Fitting a minibinder to a surface of mixed charge and grease

A surface that mixes leucines and isoleucines with lysines, arginines and acids poses a double problem. A binder has to cover the greasy side chains without stranding the charged ones away from water or a partner. This site, on an FAD/NAD(P)-binding domain-containing protein from a Euryarchaeota archaeon, was such a surface, and the binder was a helical protein of 65 residues.

Target sequence: MKKVIVLGNTLDALSAAHYILDTCRNTEIQLIAETAEIGLSAEAPGIFKKWPPCPNHWISDMKSQTPNKESTAVRRSWFEKALAIQLSNRGCNIQLKTRVSTITPDQIHVVGAGAIGTSTIHYDVILDFRQHIIGPEWFGGIISSRLEAPEEISGIRSDGTTEVWINQESEHVNNWIQTTTWNGEDPRNALIQDIEEGIFKARSKVDTIIQPSDSR

Starting binder: GEYEYLREEVRELVEEFRRKGKRYSDDEIERLADKMYDILSKYLPSNDINLIFRFFDYFERYLFR

Predicted starting complex, target first:
């Protein structure tokens, strides 16, 4: 049984954990998040070209937020939470409100208010998603009707609202229901790029995870 | 009993956050999540991750679009 630790609460971390469960047998995965939950603080773009943007078995039932035939965006927080729920259902141990204080070659020391409190966790493989390159700032949010400006980056959500992202405020968009900012390179591709980054980093560890530890 | 007290604390927190309007900073969202977790941990097993996530999922639709 290989012990894998994933550090982080973001879409790439979730995707990496799901990918390891898909490709590696006899693996125990713990995901360590400093935050009190997963998804809610993810005010990132949810624009997609094809639903689902990952294997369907990674996604728990999203109910009313489930994209329909007309949808080109999903609420990012609901999507990430659906992945986290399914990750737990698939046997990943998720540790909330847990901070890593020390990493050594074969163990981590954690502290926090979460279920495992202050403890030491032994691991065979670690994937660390806590640090990200900060890209340009984007202004975005939700409007009640479809945006008719084709040059704007936008997507239609299942509830009929439109998610919009702009590099700077635009006079074409003045009826915001909700606004936010996001730092990244490309709102149009952020969702799929985060998933692919998680898969890429997980794939780099697959050979280590599946190798017998008793090789001499 | 404790279930009604849990619902009342959650409602009060949700209403506090809703009065802030249409824009939330990362710090405000993190504060909400921390306070919600503290409330939930009084009444729910802290190792019941799916139940914790279902509470966050449930009230989130009243706060965000």
């Amino acid at each position: 049984m290989k012990k894998v630790i994933v550090l982080g609460n973001t879409l790439d971390a979730l995707s990496a954990a799901h990918y390891i469960l898909d490709t590696c047998r006899n693996t125990e995965i713990q995901l360590i998040a400093e935050t009190a939950e997963i998804g809610l603080s993810a005010e990132a773009p949810g624009i997609f070209k094809k639903w689902p943007p990952c294997p369907n078995h990674w996604i728990s039932d999203m109910k009313s937020q489930t994209p329909n035939k007309e949808s080109t965006a999903v609420r990012r927080s609901w999507f990430e939470k659906a992945l986290a729920i399914q990750l737990s259902n698939r046997g990943c141990n998720i540790q909330l409100k847990t901070r890593v204080s020390t990493i050594t070659p074969d163990q981590i020391h954690v502290v926090g208010a979460g279920a495992i409190g202050t403890s030491t966790i032994h691991y065979d493989v670690i994937l660390d998603f806590r640090q990200h390159i900060i890209g340009p700032e984007w202004f975005g949010g939700i409007i009640s009707s479809r945006l008719e400006a084709p040059e704007e980056i936008s997507g239609i959500r299942s509830d009929g609202t439109t998610e919009v992202w702009i590099n700077q405020e635009s006079e074409h968009v003045n009826n915001w229901i909700q606004t936010t900012t996001w730092n990244g390179e490309d709102p149009r591709n952020a969702l799929i790029q985060d998933i692919e980054e998680g898969i890429f980093k997980a794939r780099s560890k697959v050979d280590t995870i599946i190798q017998p530890s008793d090789s001499r | 009993g404790e279930y009604e007290y849990l619902r009342e604390e959650v409602r009060e927190l949700v209403e506090e956050f809703r009065r802030k309007g249409k824009r939330y900073s990362d710090d405000e969202i993190e504060r909400l999540a921390d306070k919600m977790y503290d409330i939930l941990s009084k009444y729910l097993p802290s190792n019941d991750i799916n139940l914790i996530f279902r509470f966050f999922d449930y009230f989130e639709r009243y706060l965000f679009r």

Every structure and binding verdict here came from computation, and none from experiment. Each variant was built on the best design so far, the current lead, and compared with it. Mutated residues belong to the binder, and the partners they touch belong to the target.

The first variant combined R23->Q and E60->P. In a loop, R23 had hydrogen-bonded to target T179, while E60, in helix 3, touched L40, hydrogen-bonded to S77 and formed a salt bridge with K81. The predicted call was much weaker binding. No reliable complex emerged, plausibly because proline disrupted the helix, although the loop mutation may have contributed.

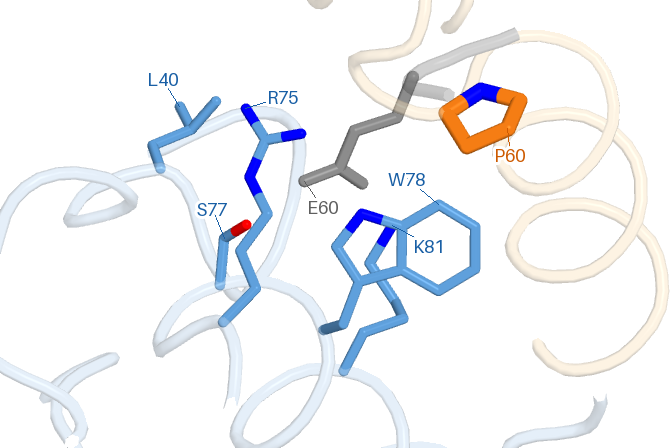
E60->P near target S77 and K81, with the old side chain gray, the new one orange and target residues blue. In every panel, a dashed line is a polar contact in that particular model; the text follows the consensus of the predictions, so the two can differ.

Next came Y24->F, R54->Y and R61->E. Only R61, in helix 3, had a steady partner, target W78. With these mutations, affinity was expected to decrease. E61 still lay against W78, but binder I29 lost S41, and the backbone of binder R65 lost its bonds to R157 and Q178. The charge reversal may have shifted the binder's tail.

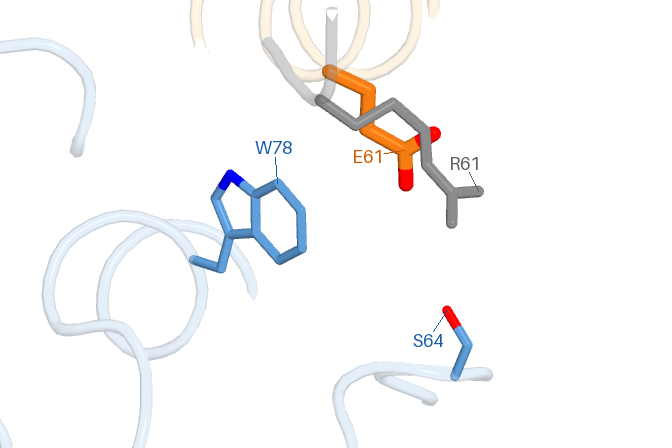
R61->E beside target S64 and W78.

A33->P, D38->E and R54->A involved little direct contact. In helix 2, A33 had grazed target A36 and E37, and D38 had grazed K97, while R54 had no regular partner. Making these changes sent predicted binding sharply down. The binder could not be placed with confidence, and a proline inside a helix was again the likeliest cause.

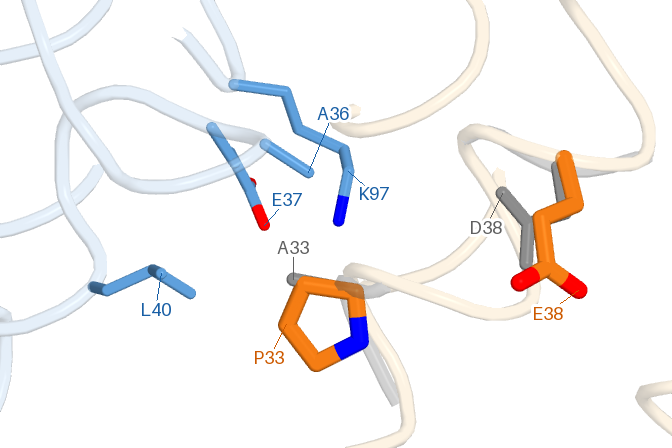
A33->P and D38->E near target A36, E37 and K97.

Another variant carried I29->E, N50->G and R61->Y. I29, in helix 2, had rested on target L40 and S41, N50 had hydrogen-bonded from helix 3 to S88 and N89, and R61 had touched W78. The prediction was reduced binding. E29 and G50 made only glancing contacts, Y61 held none, and binder D34 lost its salt bridge to K97. Several small losses probably added up.

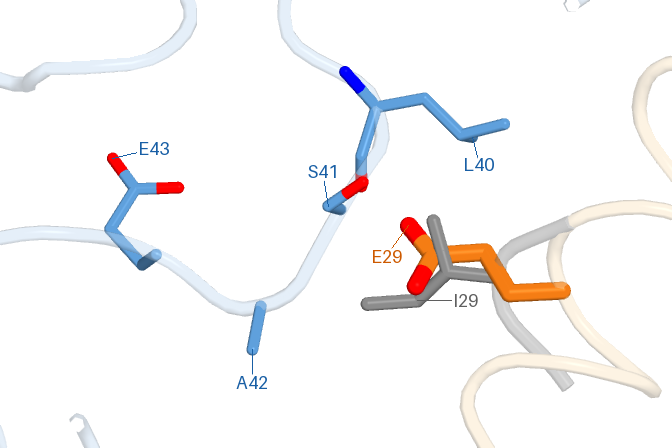
I29->E beside target L40, S41 and A42.

S46->K and E60->S changed a loop serine lying against target A115 and the glutamate paired with K81. In this event, affinity was predicted to increase, and the variant became the current lead. K46 kept A115 and hydrogen-bonded to the backbone of A113, while S60 traded the glutamate's contacts for a hydrogen bond to W78. Lysine's reach may have helped, as may having less charge to bury at position 60, but their effects were not separated.

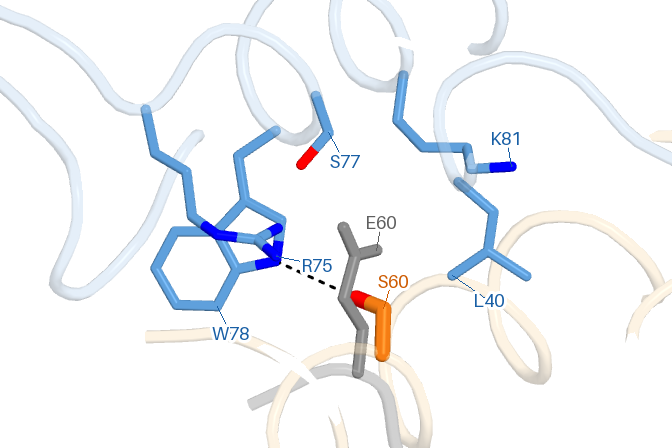
E60->S among target S77, W78 and K81.

I29->L, F53->L and L63->M followed. I29 had touched target L40 and S41, and L63 had brushed L40. F53, in helix 3, had sat among I38, A84, I85, I94 and L96. With these swaps made, modelled binding went up, and all three were carried forward. L29 touched S41, M63 grazed Q178, and L53 kept A84 and I85, while binder R54 gained I85. A smaller side chain at 53 may have let the helix settle, though the contacts alone did not explain the gain.

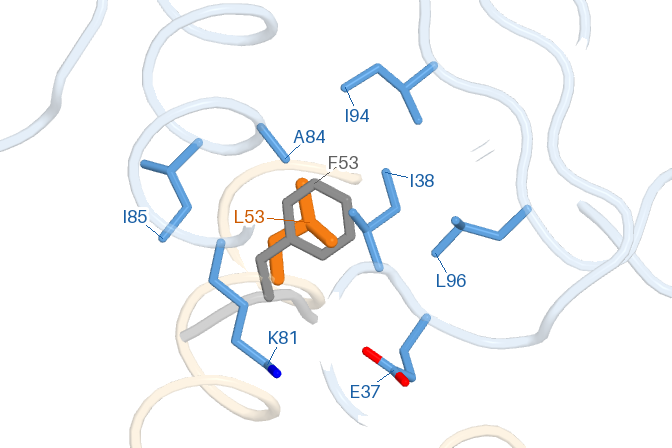
F53->L among target A84, I85, I94 and L96.

Then came Y37->G, L53->W and R65->I. Y37, in helix 2, had covered target A36, L96 and K97, and L53 had met A84 and I85. The terminal R65 had formed a salt bridge with D159 and bonded through its backbone to R75, R157 and Q178. The computed call was far weaker binding, with no trustworthy arrangement. Lost aromatic packing, crowding by tryptophan and a missing charge were all plausible causes.

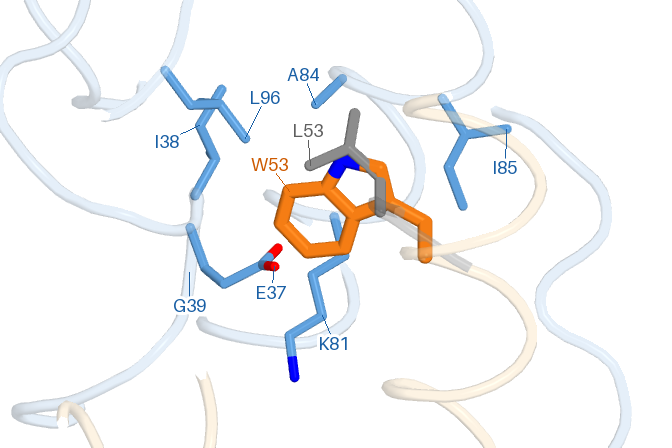
L53->W near target I38, A84 and I85.

D26->I, K46->F and R54->T replaced an aspartate skimming target A42, the lysine at A113 and A115, and the arginine on I85. Given these mutations, affinity was expected to fall steeply. None of the new residues held a steady contact. Phenylalanine cannot supply lysine's side-chain hydrogen bond, and threonine was probably too short to reach I85.

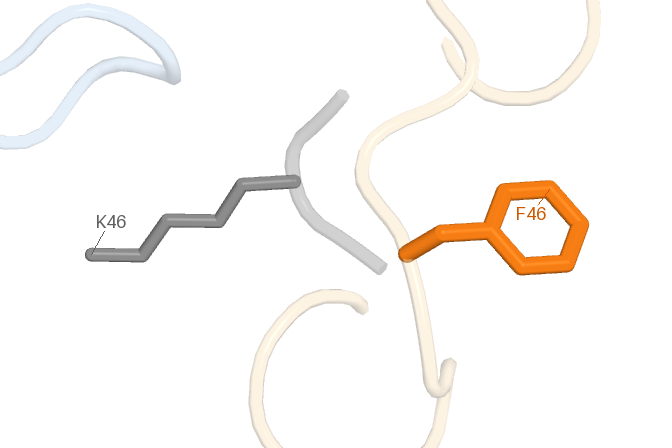
K46->F, with the earlier binder overlaid on the new pose and no target residue close enough to draw.

N50->Q and F64->M altered an asparagine bonded to target N89 and the I85 backbone, and a tail residue lying on L40, R75 and Q178. Once they were made, predicted binding stayed about level, and the current lead was kept. Q50 only brushed S88 and N89, while M64 touched R75 and bonded to it through its backbone. New contacts from binder E30 to L40 and binder A33 to E37 may have offset the losses.

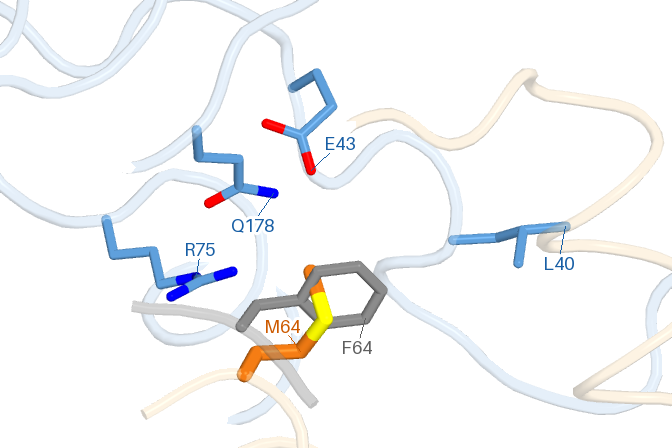
F64->M near target L40, R75 and Q178.

L29->A and R61->Q shortened the leucine on target S41 and the arginine on Q65 and W78. The predicted call was little change, so neither was adopted. A29 lost contact and Q61 merely grazed S64 and Q65. Elsewhere, binder Y24 bonded to the S41 backbone, and binder L53 and D57 reached I38 and M62 respectively, perhaps compensating.

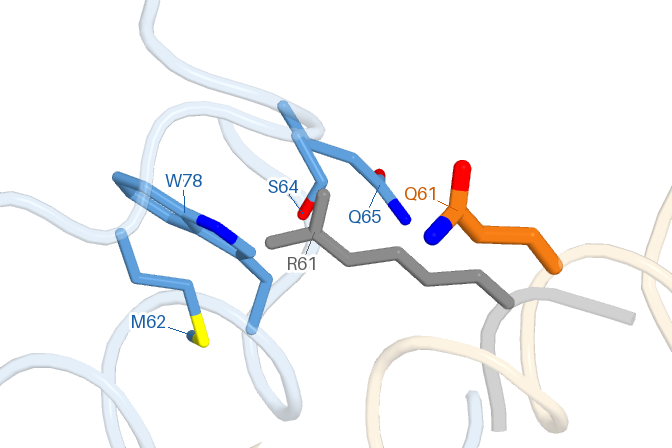
R61->Q near target S64, Q65 and W78.

Y37->T, I49->K and R65->E changed the tyrosine over target L96, a helix 3 isoleucine on I94 and L96, and the arginine paired with D159. In that event, affinity was predicted to drop greatly. No dependable complex formed. The mutations would have put a charge against a greasy patch and an acid beside an acid, either of which could have been costly.

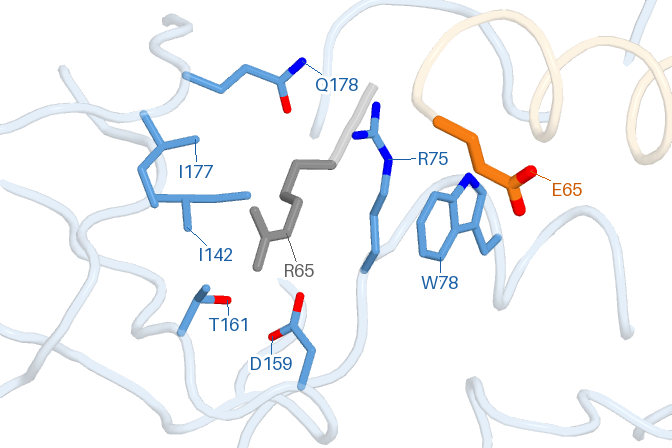
R65->E, overlaid on the earlier pose, near target R75, D159 and Q178.

Y37->T also appeared with R61->F and R65->I, at positions whose target partners included L96, W78 and D159 respectively. Making this set drove modelled binding far down, again without a credible placement. Every variant that altered both Y37 and R65 fared this way, suggesting that at least one mattered greatly, without showing which.

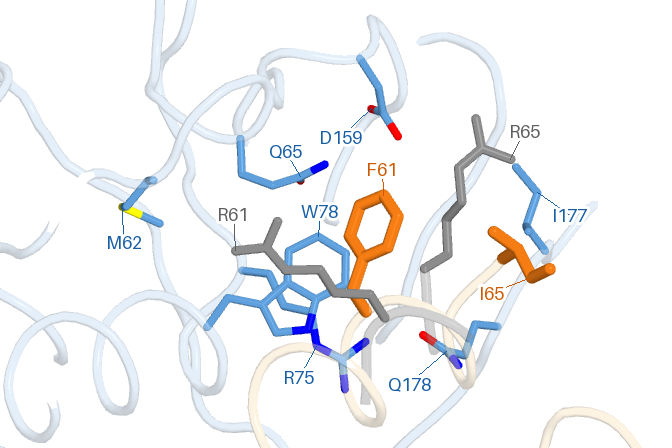
R65->I and R61->F, overlaid on the earlier pose, near target R75, W78 and D159.

K46->N, R54->E and F64->H replaced the lysine bonded to target A113, the arginine on I85 and the ring on L40, R75 and Q178. The forecast was much reduced binding. E54 still touched I85 and H64 hydrogen-bonded to R75, but N46 had no steady partner and binder R65 lost its bond to R157. As with phenylalanine at 46, losing the loop's hold may have contributed.

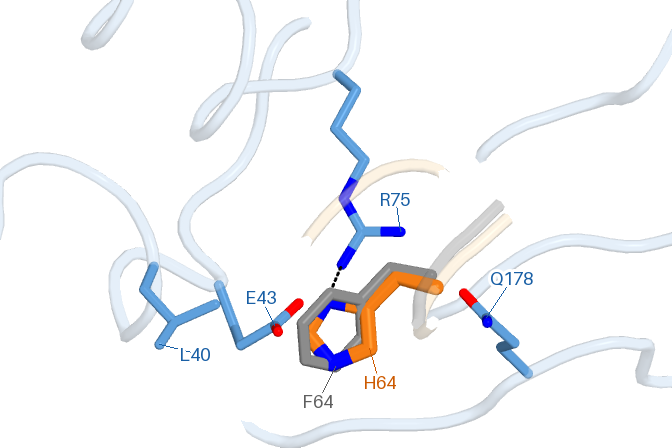
F64->H near target L40, R75 and Q178.

V10->A, R61->K and F64->Y involved a helix 1 valine with no steady target contact, the arginine on Q65 and W78, and the same tail ring. With these in place, affinity was expected to rise, and this became the current lead. A10 stayed out of contact, K61 kept both partners, and Y64 lay against S41 and R75. Tyrosine may have suited that partly polar spot, though no single mutation could be credited.

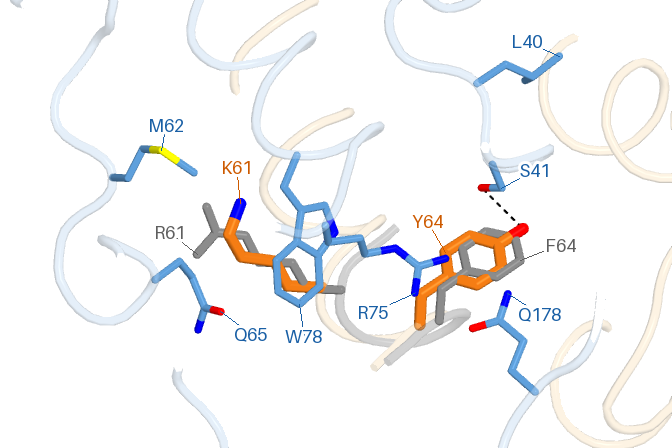
F64->Y and R61->K near target S41, Q65, R75 and W78.

K22->M, D34->K and L53->A touched separate regions. The loop residue K22 had rested on target I177 and bonded to the backbones of W176 and T179, D34 had paired with K97, and L53 had covered A84 and I85. Making them cut predicted binding drastically, leaving no convincing complex. K34 may have repelled K97, alanine may have left a gap, and methionine lacked lysine's hydrogen-bonding tip.

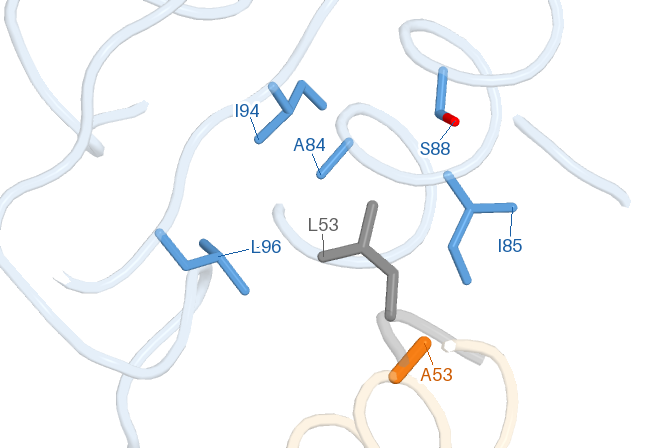
L53->A, overlaid on the earlier pose, near target A84, I85 and L96.

The best design carried V10->A, I29->L, S46->K, F53->L, E60->S, R61->K, L63->M and F64->Y. It had a confidently modelled interface and was predicted to bind far better than the start.

Final binder: GEYEYLREEARELVEEFRRKGKRYSDDELERLADKMYDILSKYLPKNDINLILRFFDYFSKYMYR

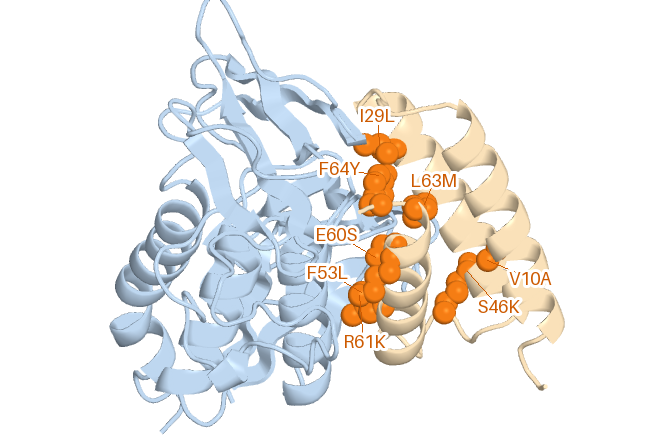
The final complex, with the target pale blue, the binder pale orange and side chains that differ from the start as orange spheres.

For this target, the predictions favored a hydrophobic center, with binder Y37 and I49 on target L96 and its neighbors, and a medium-sized side chain such as leucine at 53 against A84 and I85. Around it they favored matched polar groups: an acid at 34 for K97, arginine at 65 for D159, and lysines at 22 and 46 reaching the target's backbone. The best design also had serine at 60 and lysine at 61 by W78, and tyrosine at 64 against R75, while binder positions 29, 50 and 61 tolerated some change. Because mutations came in groups, these remain inferences, but the predictions argued against prolines in the interface helices, reversed salt bridges, charge on the greasy patch, and stripping away the contacts made by binder Y37, K46 and R65.